The starting design is a 71-residue minibinder modelled against a pseudouridine synthase family protein from Mycoplasmopsis.

Target sequence: MLSYLNYKHNDSFIPSHIGRLDKETSGLILYGKNYMTVSKFNNTQSLFTKRYIFKSDFNESRKIVDLYFYKDKTGKIKVSKNKTDKSKYAQTLLYTENNKKYAELKTGRKHQIRLTLKYLGKPIYGDKKYGGKIAERLMLHSYYIKLNGLDGELKYLNNLEFYSHPKW

Starting binder sequence: EIKVKGKGKKKGKAYDHIIVPLSENPDIYTLALPYLNKKGEWKLVSNSKKIENKEEMIKELEKLIEEILKQ

Structure prediction before any mutation:
Amino acid sequence: MLSYLNYKHNDSFIPSHIGRLDKETSGLILYGKNYMTVSKFNNTQSLFTKRYIFKSDFNESRKIVDLYFYKDKTGKIKVSKNKTDKSKYAQTLLYTENNKKYAELKTGRKHQIRLTLKYLGKPIYGDKKYGGKIAERLMLHSYYIKLNGLDGELKYLNNLEFYSHPKW
Amino acid sequence: EIKVKGKGKKKGKAYDHIIVPLSENPDIYTLALPYLNKKGEWKLVSNSKKIENKEEMIKELEKLIEEILKQ
Repeated sequence: MLSYLNYKHNDSFIPSHIGRLDKETSGLILYGKNYMTVSKFNNTQSLFTKRYIFKSDFNESRKIVDLYFYKDKTGKIKVSKNKTDKSKYAQTLLYTENNKKYAELKTGRKHQIRLTLKYLGKPIYGDKKYGGKIAERLMLHSYYIKLNGLDGELKYLNNLEFYSHPKW
Repeated sequence: EIKVKGKGKKKGKAYDHIIVPLSENPDIYTLALPYLNKKGEWKLVSNSKKIENKEEMIKELEKLIEEILKQ
């Protein structure tokens, strides 16, 4: 109690996000309440399981998409099957269950799911940047996070699962 | 609505380490704090009010922590 109240008195560290969520993407974000937590989580989050729900014309039961993410000469993020020195690999698992579309990933490359679906010709509904069908918003939602690989005083948080389903 | 699931043990206060915001817009959040209750069950206290800046976030976190401490 007292140590927590003492933290509030010093405002030197403001809770900060762990990982990233695109501005238009809804859903779960993790925030760390102190520097140690943010640092340890950022170093470990590649071991977390992250799942998204989306709407698009994608209808395959399961597809693994391996792409290399790079910036072109104008600074725009592009994808390719071909590795280059400046590209970054990312794998996206896409699947359909009960007519709902899901993505699972370990990495968080900028616009990873959006660009992967654009590459497949099945852009997310409401994705103005990547040519999705018109919708009230970007139909992409971070609905599930499972913690894994945390050590030390954070080890008790492992296997904790968080869920939030979109309203759409 | 944010839901939590995990193994329960009578130890630790997850709210000392993490917040689980639900984002609908940049800087607009519904906040939730995970905690282990006295029975060792993972629970959330949450605020359905949207939070538009970090000063509001801190104030709402203080309210949620007080709510947990009353449990």

Two binder strands pair with the target through backbone hydrogen bonds. In the first, binder K3 and K5 bond to target Y163 and E161; in the second, binder I19 and P21 bond to target Y31 and I29. Binder I2, V4, I18, V20, P34 and W42 cover a largely hydrophobic surface formed by target L28, L30, F41, Y156, L160 and F162.

All structures and changes in binding described here are computed predictions, not measurements. Each design mutates the working design, meaning the best binder so far.

## Design 1: H17→A

Binder H17, in a loop, shares a backbone hydrogen bond with target K33, lies against L154 and Y156, and hydrogen-bonds to Y156. With alanine here, the design is less likely to bind, by the model, and is set aside. The binder shifts: A17 meets target F41 and L157, while binder I18 loses target F41 and F162. The larger side chain may help hold the loop and adjoining strand in position.

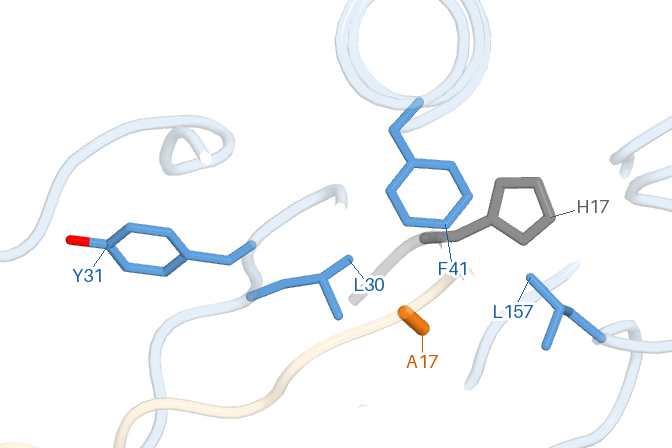
H17→A near target F41 and L157, with the old binder laid onto the new pose; the old side chain is gray, the new one orange and target residues blue. Here and below, any dashes link polar atoms that lie close in one sampled model; the text follows the consensus of the predictions, so the two can differ.

## Design 2: E24→D

Binder loop residue E24 forms a salt bridge with target K167. Shortening it is predicted to be damaging, so glutamate stays. D24 makes no lasting contact with the target. Aspartate has the same charge but one methylene fewer, which suggests that reach matters here.

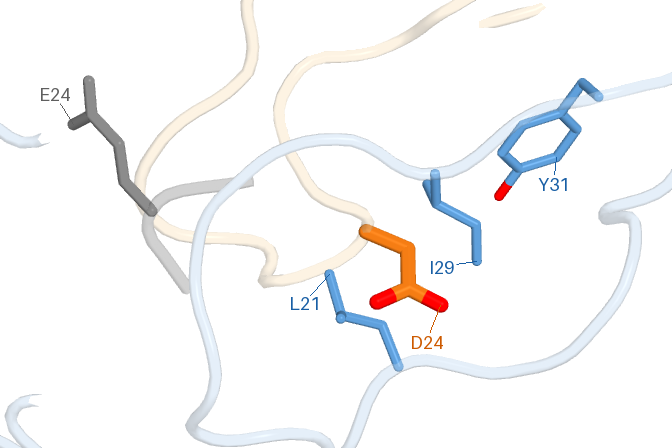
E24→D with target L21, I29 and Y31, the old binder laid onto the new pose.

## Design 3: I2→A

Just ahead of the first strand, binder I2 rests on target L28. The model makes the alanine variant far less likely to bind, and it is dropped. The binder can no longer be placed reliably. A methyl group probably covers too little of the target leucine to anchor this end of the strand.

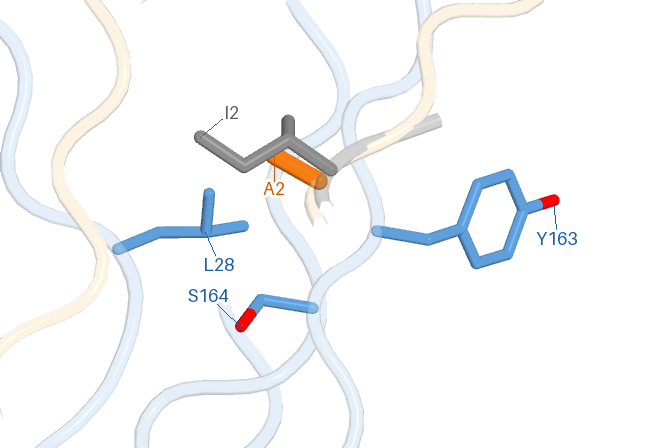
I2→A beside target L28, Y163 and S164.

## Design 4: W42→V

W42, on the binder's fourth strand, lies against target Y156 and L160. Valine is predicted to be severely damaging, and the starting design remains the working design. No dependable arrangement of the complex emerges. A small branched side chain presumably cannot span the aromatic and aliphatic surface that the indole ring covers.

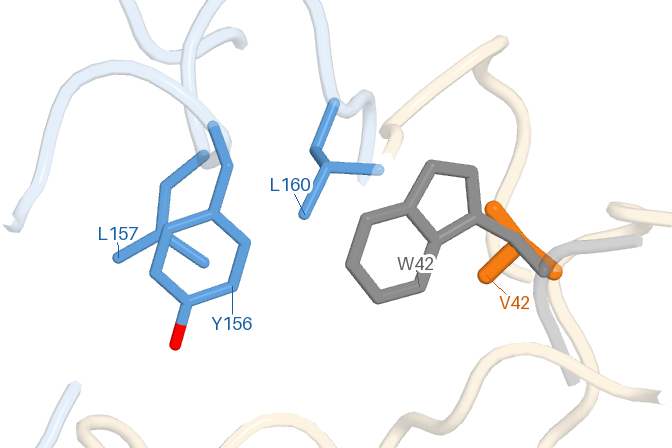
W42→V with target Y156, L157 and L160.

## Design 5: K5→R

Binder K5, on the first strand, pairs with target E161 through the backbone. Arginine is predicted to be advantageous and enters the working design. R5 keeps the pairing and adds both packing and a hydrogen bond with target Y163, while binder H17 moves its hydrogen bond from target Y156 to T37. The likely benefit is the flat guanidinium group, which can lie against a ring while donating hydrogen bonds.

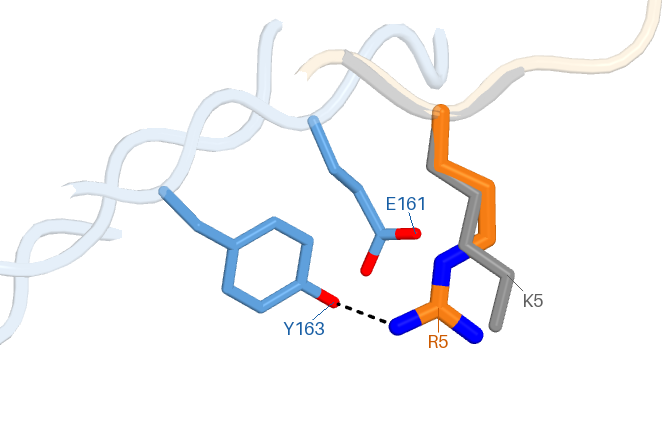
K5→R alongside target E161 and Y163.

## Design 6: R5→Q + I18→L

Binder R5 engages target E161 and Y163, and binder I18, on the second strand, sits on target F41 and F162. By the model, this pair leaves the design much less likely to bind, and it is not kept. Q5 retains the backbone pairing and still touches target Y163, but loses the hydrogen bond to it. L18 adds target L30 to its contacts. The missing guanidinium, altered branching at position 18, or both could be responsible.

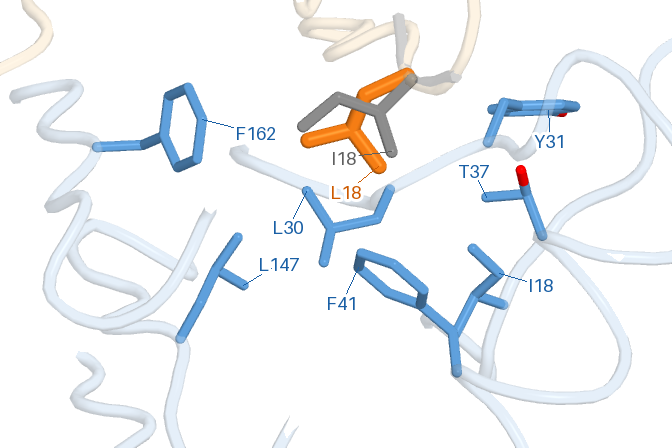
I18→L among target residues including L30, F41 and F162.

## Design 7: I18→L + I65→V

Binder I18 contacts target F41 and F162, while I65, in the binder's helix, contacts target Y4. The combination is predicted to be damaging and is discarded. L18 again reaches target L30, and V65 only grazes target Y4 and L5. Both designs containing L18 fare worse, hinting that β-branched isoleucine suits this strand better, although neither tests leucine alone.

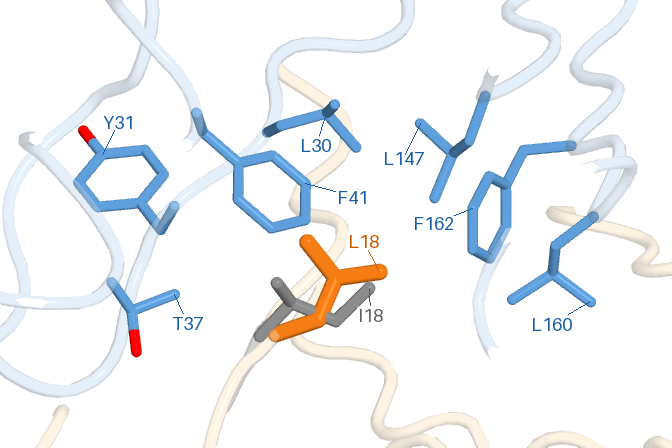
I18→L with target L30, F41, L160 and F162.

## Design 8: I19→R + V20→T

In the second strand, binder I19 pairs with target Y31 and packs against P15, Y31 and K33; binder V20 covers target L30 and F162. Changing both is predicted to be highly damaging, and neither mutation is retained. The model finds no convincing placement for the binder. Burying a charge and a hydroxyl against mostly nonpolar groups is probably costly, but their effects cannot be separated.

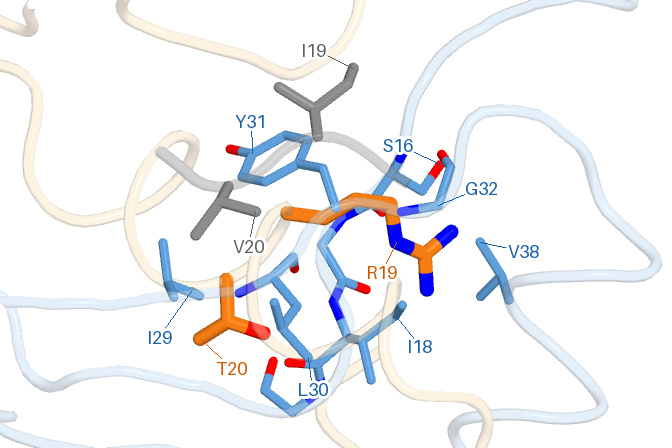
I19→R + V20→T near target I29, L30 and Y31, with the variant laid onto the earlier design's pose.

## Design 9: E1→T + H17→S

In the working design, terminal E1 only brushes target Y163, S164 and H165. Binder H17 bonds to target K33 and T37 and packs against T37, L154 and Y156. The double mutant is far less likely to bind, by the model, and is rejected. Its position on the target is uncertain. Design 1 makes the loss of histidine's bulk a plausible cause, though T1 may contribute.

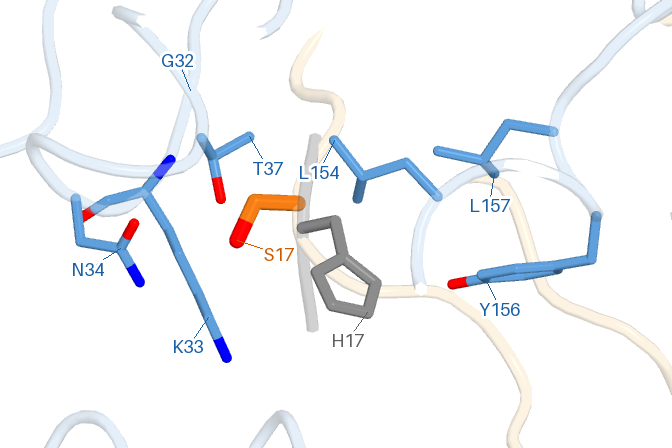
H17→S with target K33, T37, L154 and Y156.

## Design 10: P21→Q + Y29→R

Binder P21, on the second strand, pairs with target I29 and contacts I29, L30 and Y31. Binder Y29, on the third, now lightly touches target I29 and Y31. Together the mutations are predicted to be advantageous, and both are carried forward.

Q21 preserves the pairing and the packing with target I29 and Y31, while R29 only skims Y31. Elsewhere, binder E1 regains a backbone hydrogen bond to target S164, and binder R5 settles against target E161. Replacing proline may relax the strand, but neither mutation can be credited alone.

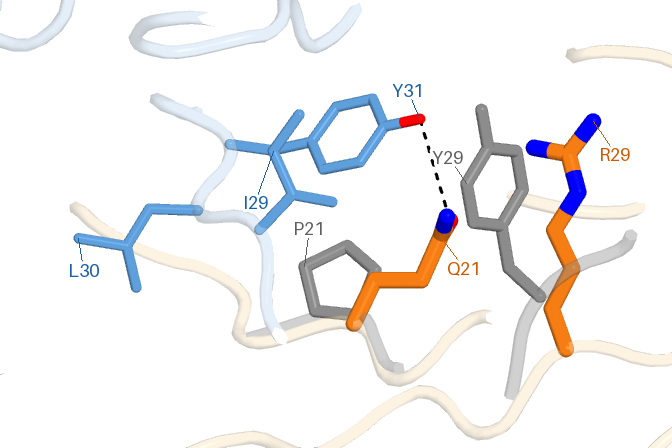
P21→Q + Y29→R beside target I29, L30 and Y31.

## Design 11: Q21→M + R29→Y

Binder Q21 lies on target I29 and Y31, and binder R29 has marginal contact with Y31. Methionine with the restored tyrosine makes the design less likely to bind, by the model, so the working design stands. M21 keeps glutamine's contacts, and Y29 has no persistent partner. These contacts do not explain the decline.

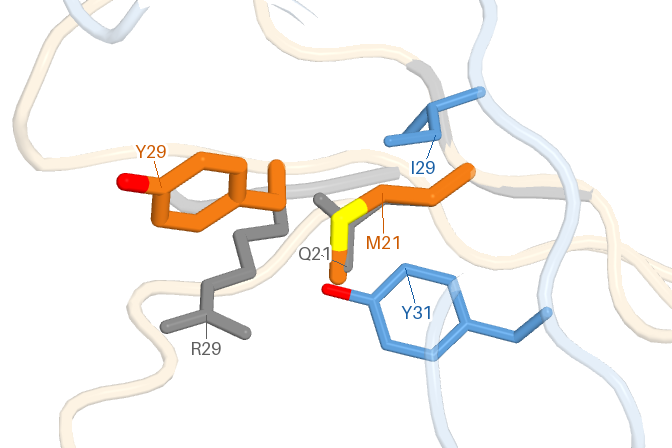
Q21→M + R29→Y with target I29 and Y31.

## Design 12: Q21→F

Here binder Q21, which pairs with target I29 and rests on I29 and Y31, changes alone. The prediction is that phenylalanine is strongly damaging, and glutamine stays. F21 touches the same residues, but binder E24 loses its backbone hydrogen bond to target R137 and its packing against K167. The rigid ring may displace the loop that follows the strand.

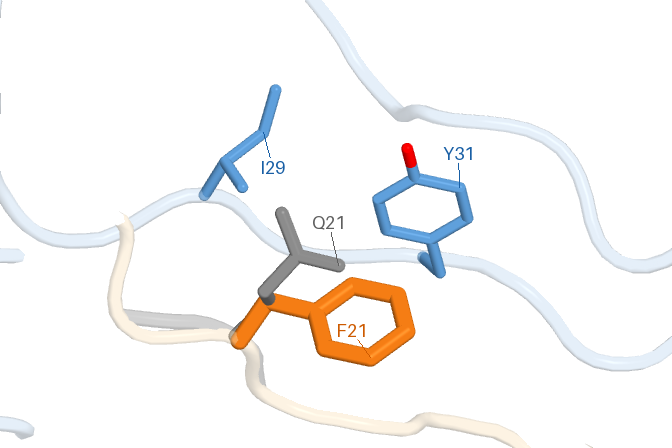
Q21→F next to target I29 and Y31.

## Design 13: L22→E

Binder L22 ends the second strand, against target G27 and S164. A glutamate there is predicted to be damaging and is not adopted. E22 hydrogen-bonds to target S164 but leaves G27; binder E1 loses its own bond to S164, and binder R5 its packing with target Y163. The new bond probably does not repay the cost of partly burying a charge.

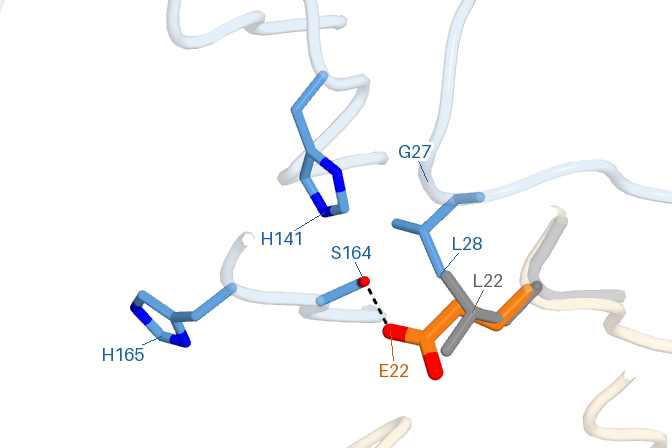
L22→E among target G27, L28, H141, S164 and H165.

## Design 14: Q21→L + I58→T

Binder Q21 contacts target I29 and Y31, while helix residue I58 sits at the edge of contact with target P15. This design is less likely to bind, by the model, and goes no further. L21 keeps the backbone bond to target I29 but packs only against Y31, and T58 stays peripheral. Binder E24 again loses its packing with target K167, so a hydrophobic residue at 21 may fit poorly, although T58 could also matter.

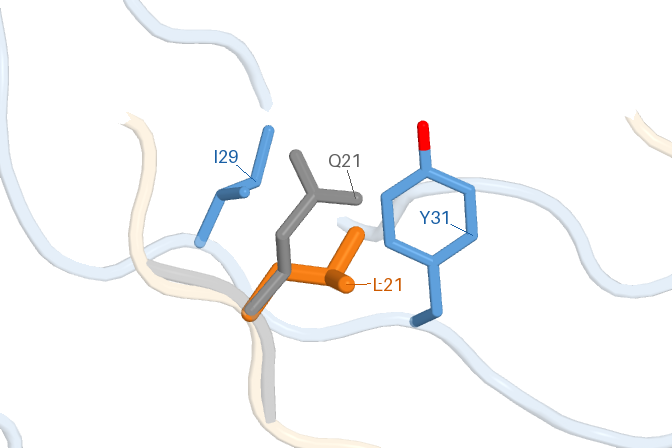
Q21→L with target I29 and Y31.

## Design 15: R5→K + H17→N

Binder R5 now forms a salt bridge with target E161 as well as its hydrogen bond to Y163. Binder H17 bonds to target K33 and Y156 and touches L154. The pair is predicted to be tolerated, with essentially no change, and the working design keeps R5 and H17.

K5 loses the salt bridge and the bond to target Y163. N17 holds on to target K33 and L154 and hydrogen-bonds to T37, while binder D16 gains a backbone bond to target N34. Gains in the loop may offset losses on the strand.

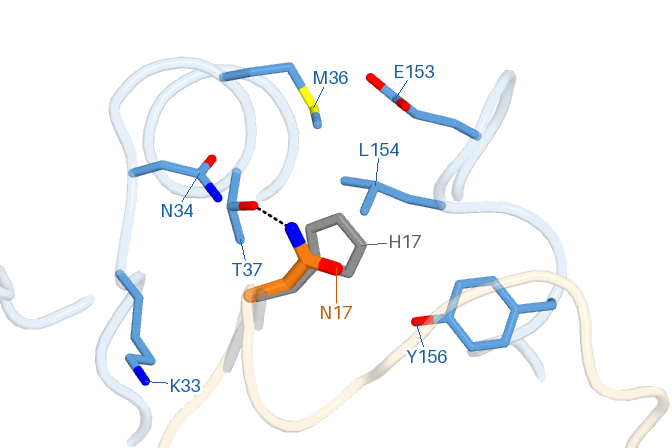
H17→N near target K33, N34, T37, L154 and Y156.

## Design 16: I2→S + A14→W

Binder I2 covers target L28, and loop residue A14 lies against target Y156, bonding to it through the backbone. The model rates this design much less likely to bind, and both mutations are dropped. S2 loses target L28, and W14 makes only glancing contact with target Y4 and Y156. As in design 3, losing the isoleucine anchor could suffice, so tryptophan's effect is unresolved.

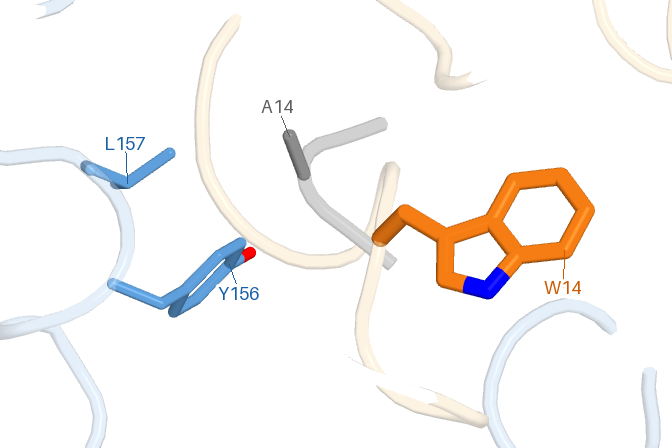
A14→W beside target Y156 and L157.

## Design 17: K10→D + L61→A

Binder K10, in a loop, just reaches target Y156, and L61, in the binder's helix, just reaches target P15. With both mutated, the design is more likely to bind, by the model, and becomes the working design. Neither new residue contacts the target consistently. Binder H17 trades its hydrogen bond with target Y156 for bonding and packing with T37, and binder I19 stops packing against target Y31. The contacts offer no clear explanation, and the benefit may be indirect.

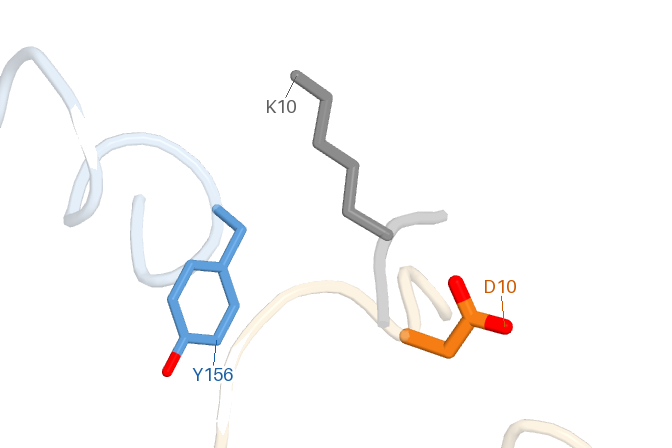
K10→D with target Y156.

## The resulting design

Design 17 is the best overall, carrying K5→R + K10→D + P21→Q + Y29→R + L61→A. By the model it is far more likely to bind than the starting design, and its interface is predicted with confidence.

Final binder sequence: EIKVRGKGKDKGKAYDHIIVQLSENPDIRTLALPYLNKKGEWKLVSNSKKIENKEEMIKEAEKLIEEILKQ

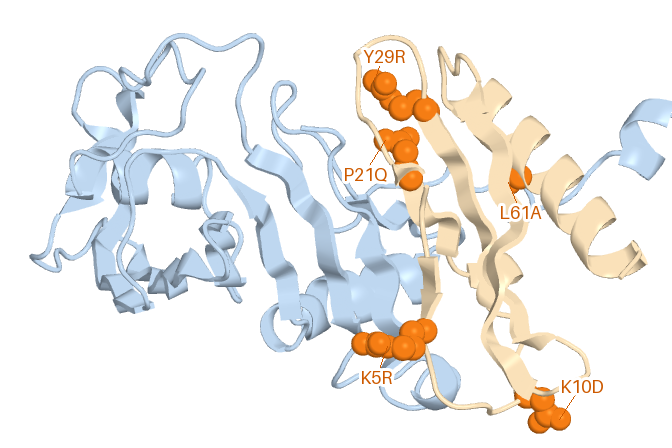
The whole final complex, with the target pale blue, the binder pale orange and side chains that differ from the start as orange spheres.

## What the target wants from a binder

The predictions favor two binder strands paired with the target backbone, supported by hydrophobic side chains: isoleucine at binder position 2 against target L28, tryptophan at 42 across target Y156 and L160, and nonpolar residues at 18, 19, 20 and 22. The evidence for 18 to 20 comes only from paired mutations.

Around this core, they favor polar side chains with enough reach: arginine at 5 for target E161 and Y163, glutamate at 24 for target K167, and histidine, or possibly asparagine, at 17 near target T37 and L154. Binder Q21 with R29, and D10 with A61, are favored as pairs.

The predictions argue against shrinking binder positions 2, 24 or 42, putting a very small residue at 17, introducing charge at 19 or 22, or replacing Q21 with a large hydrophobic residue, especially phenylalanine.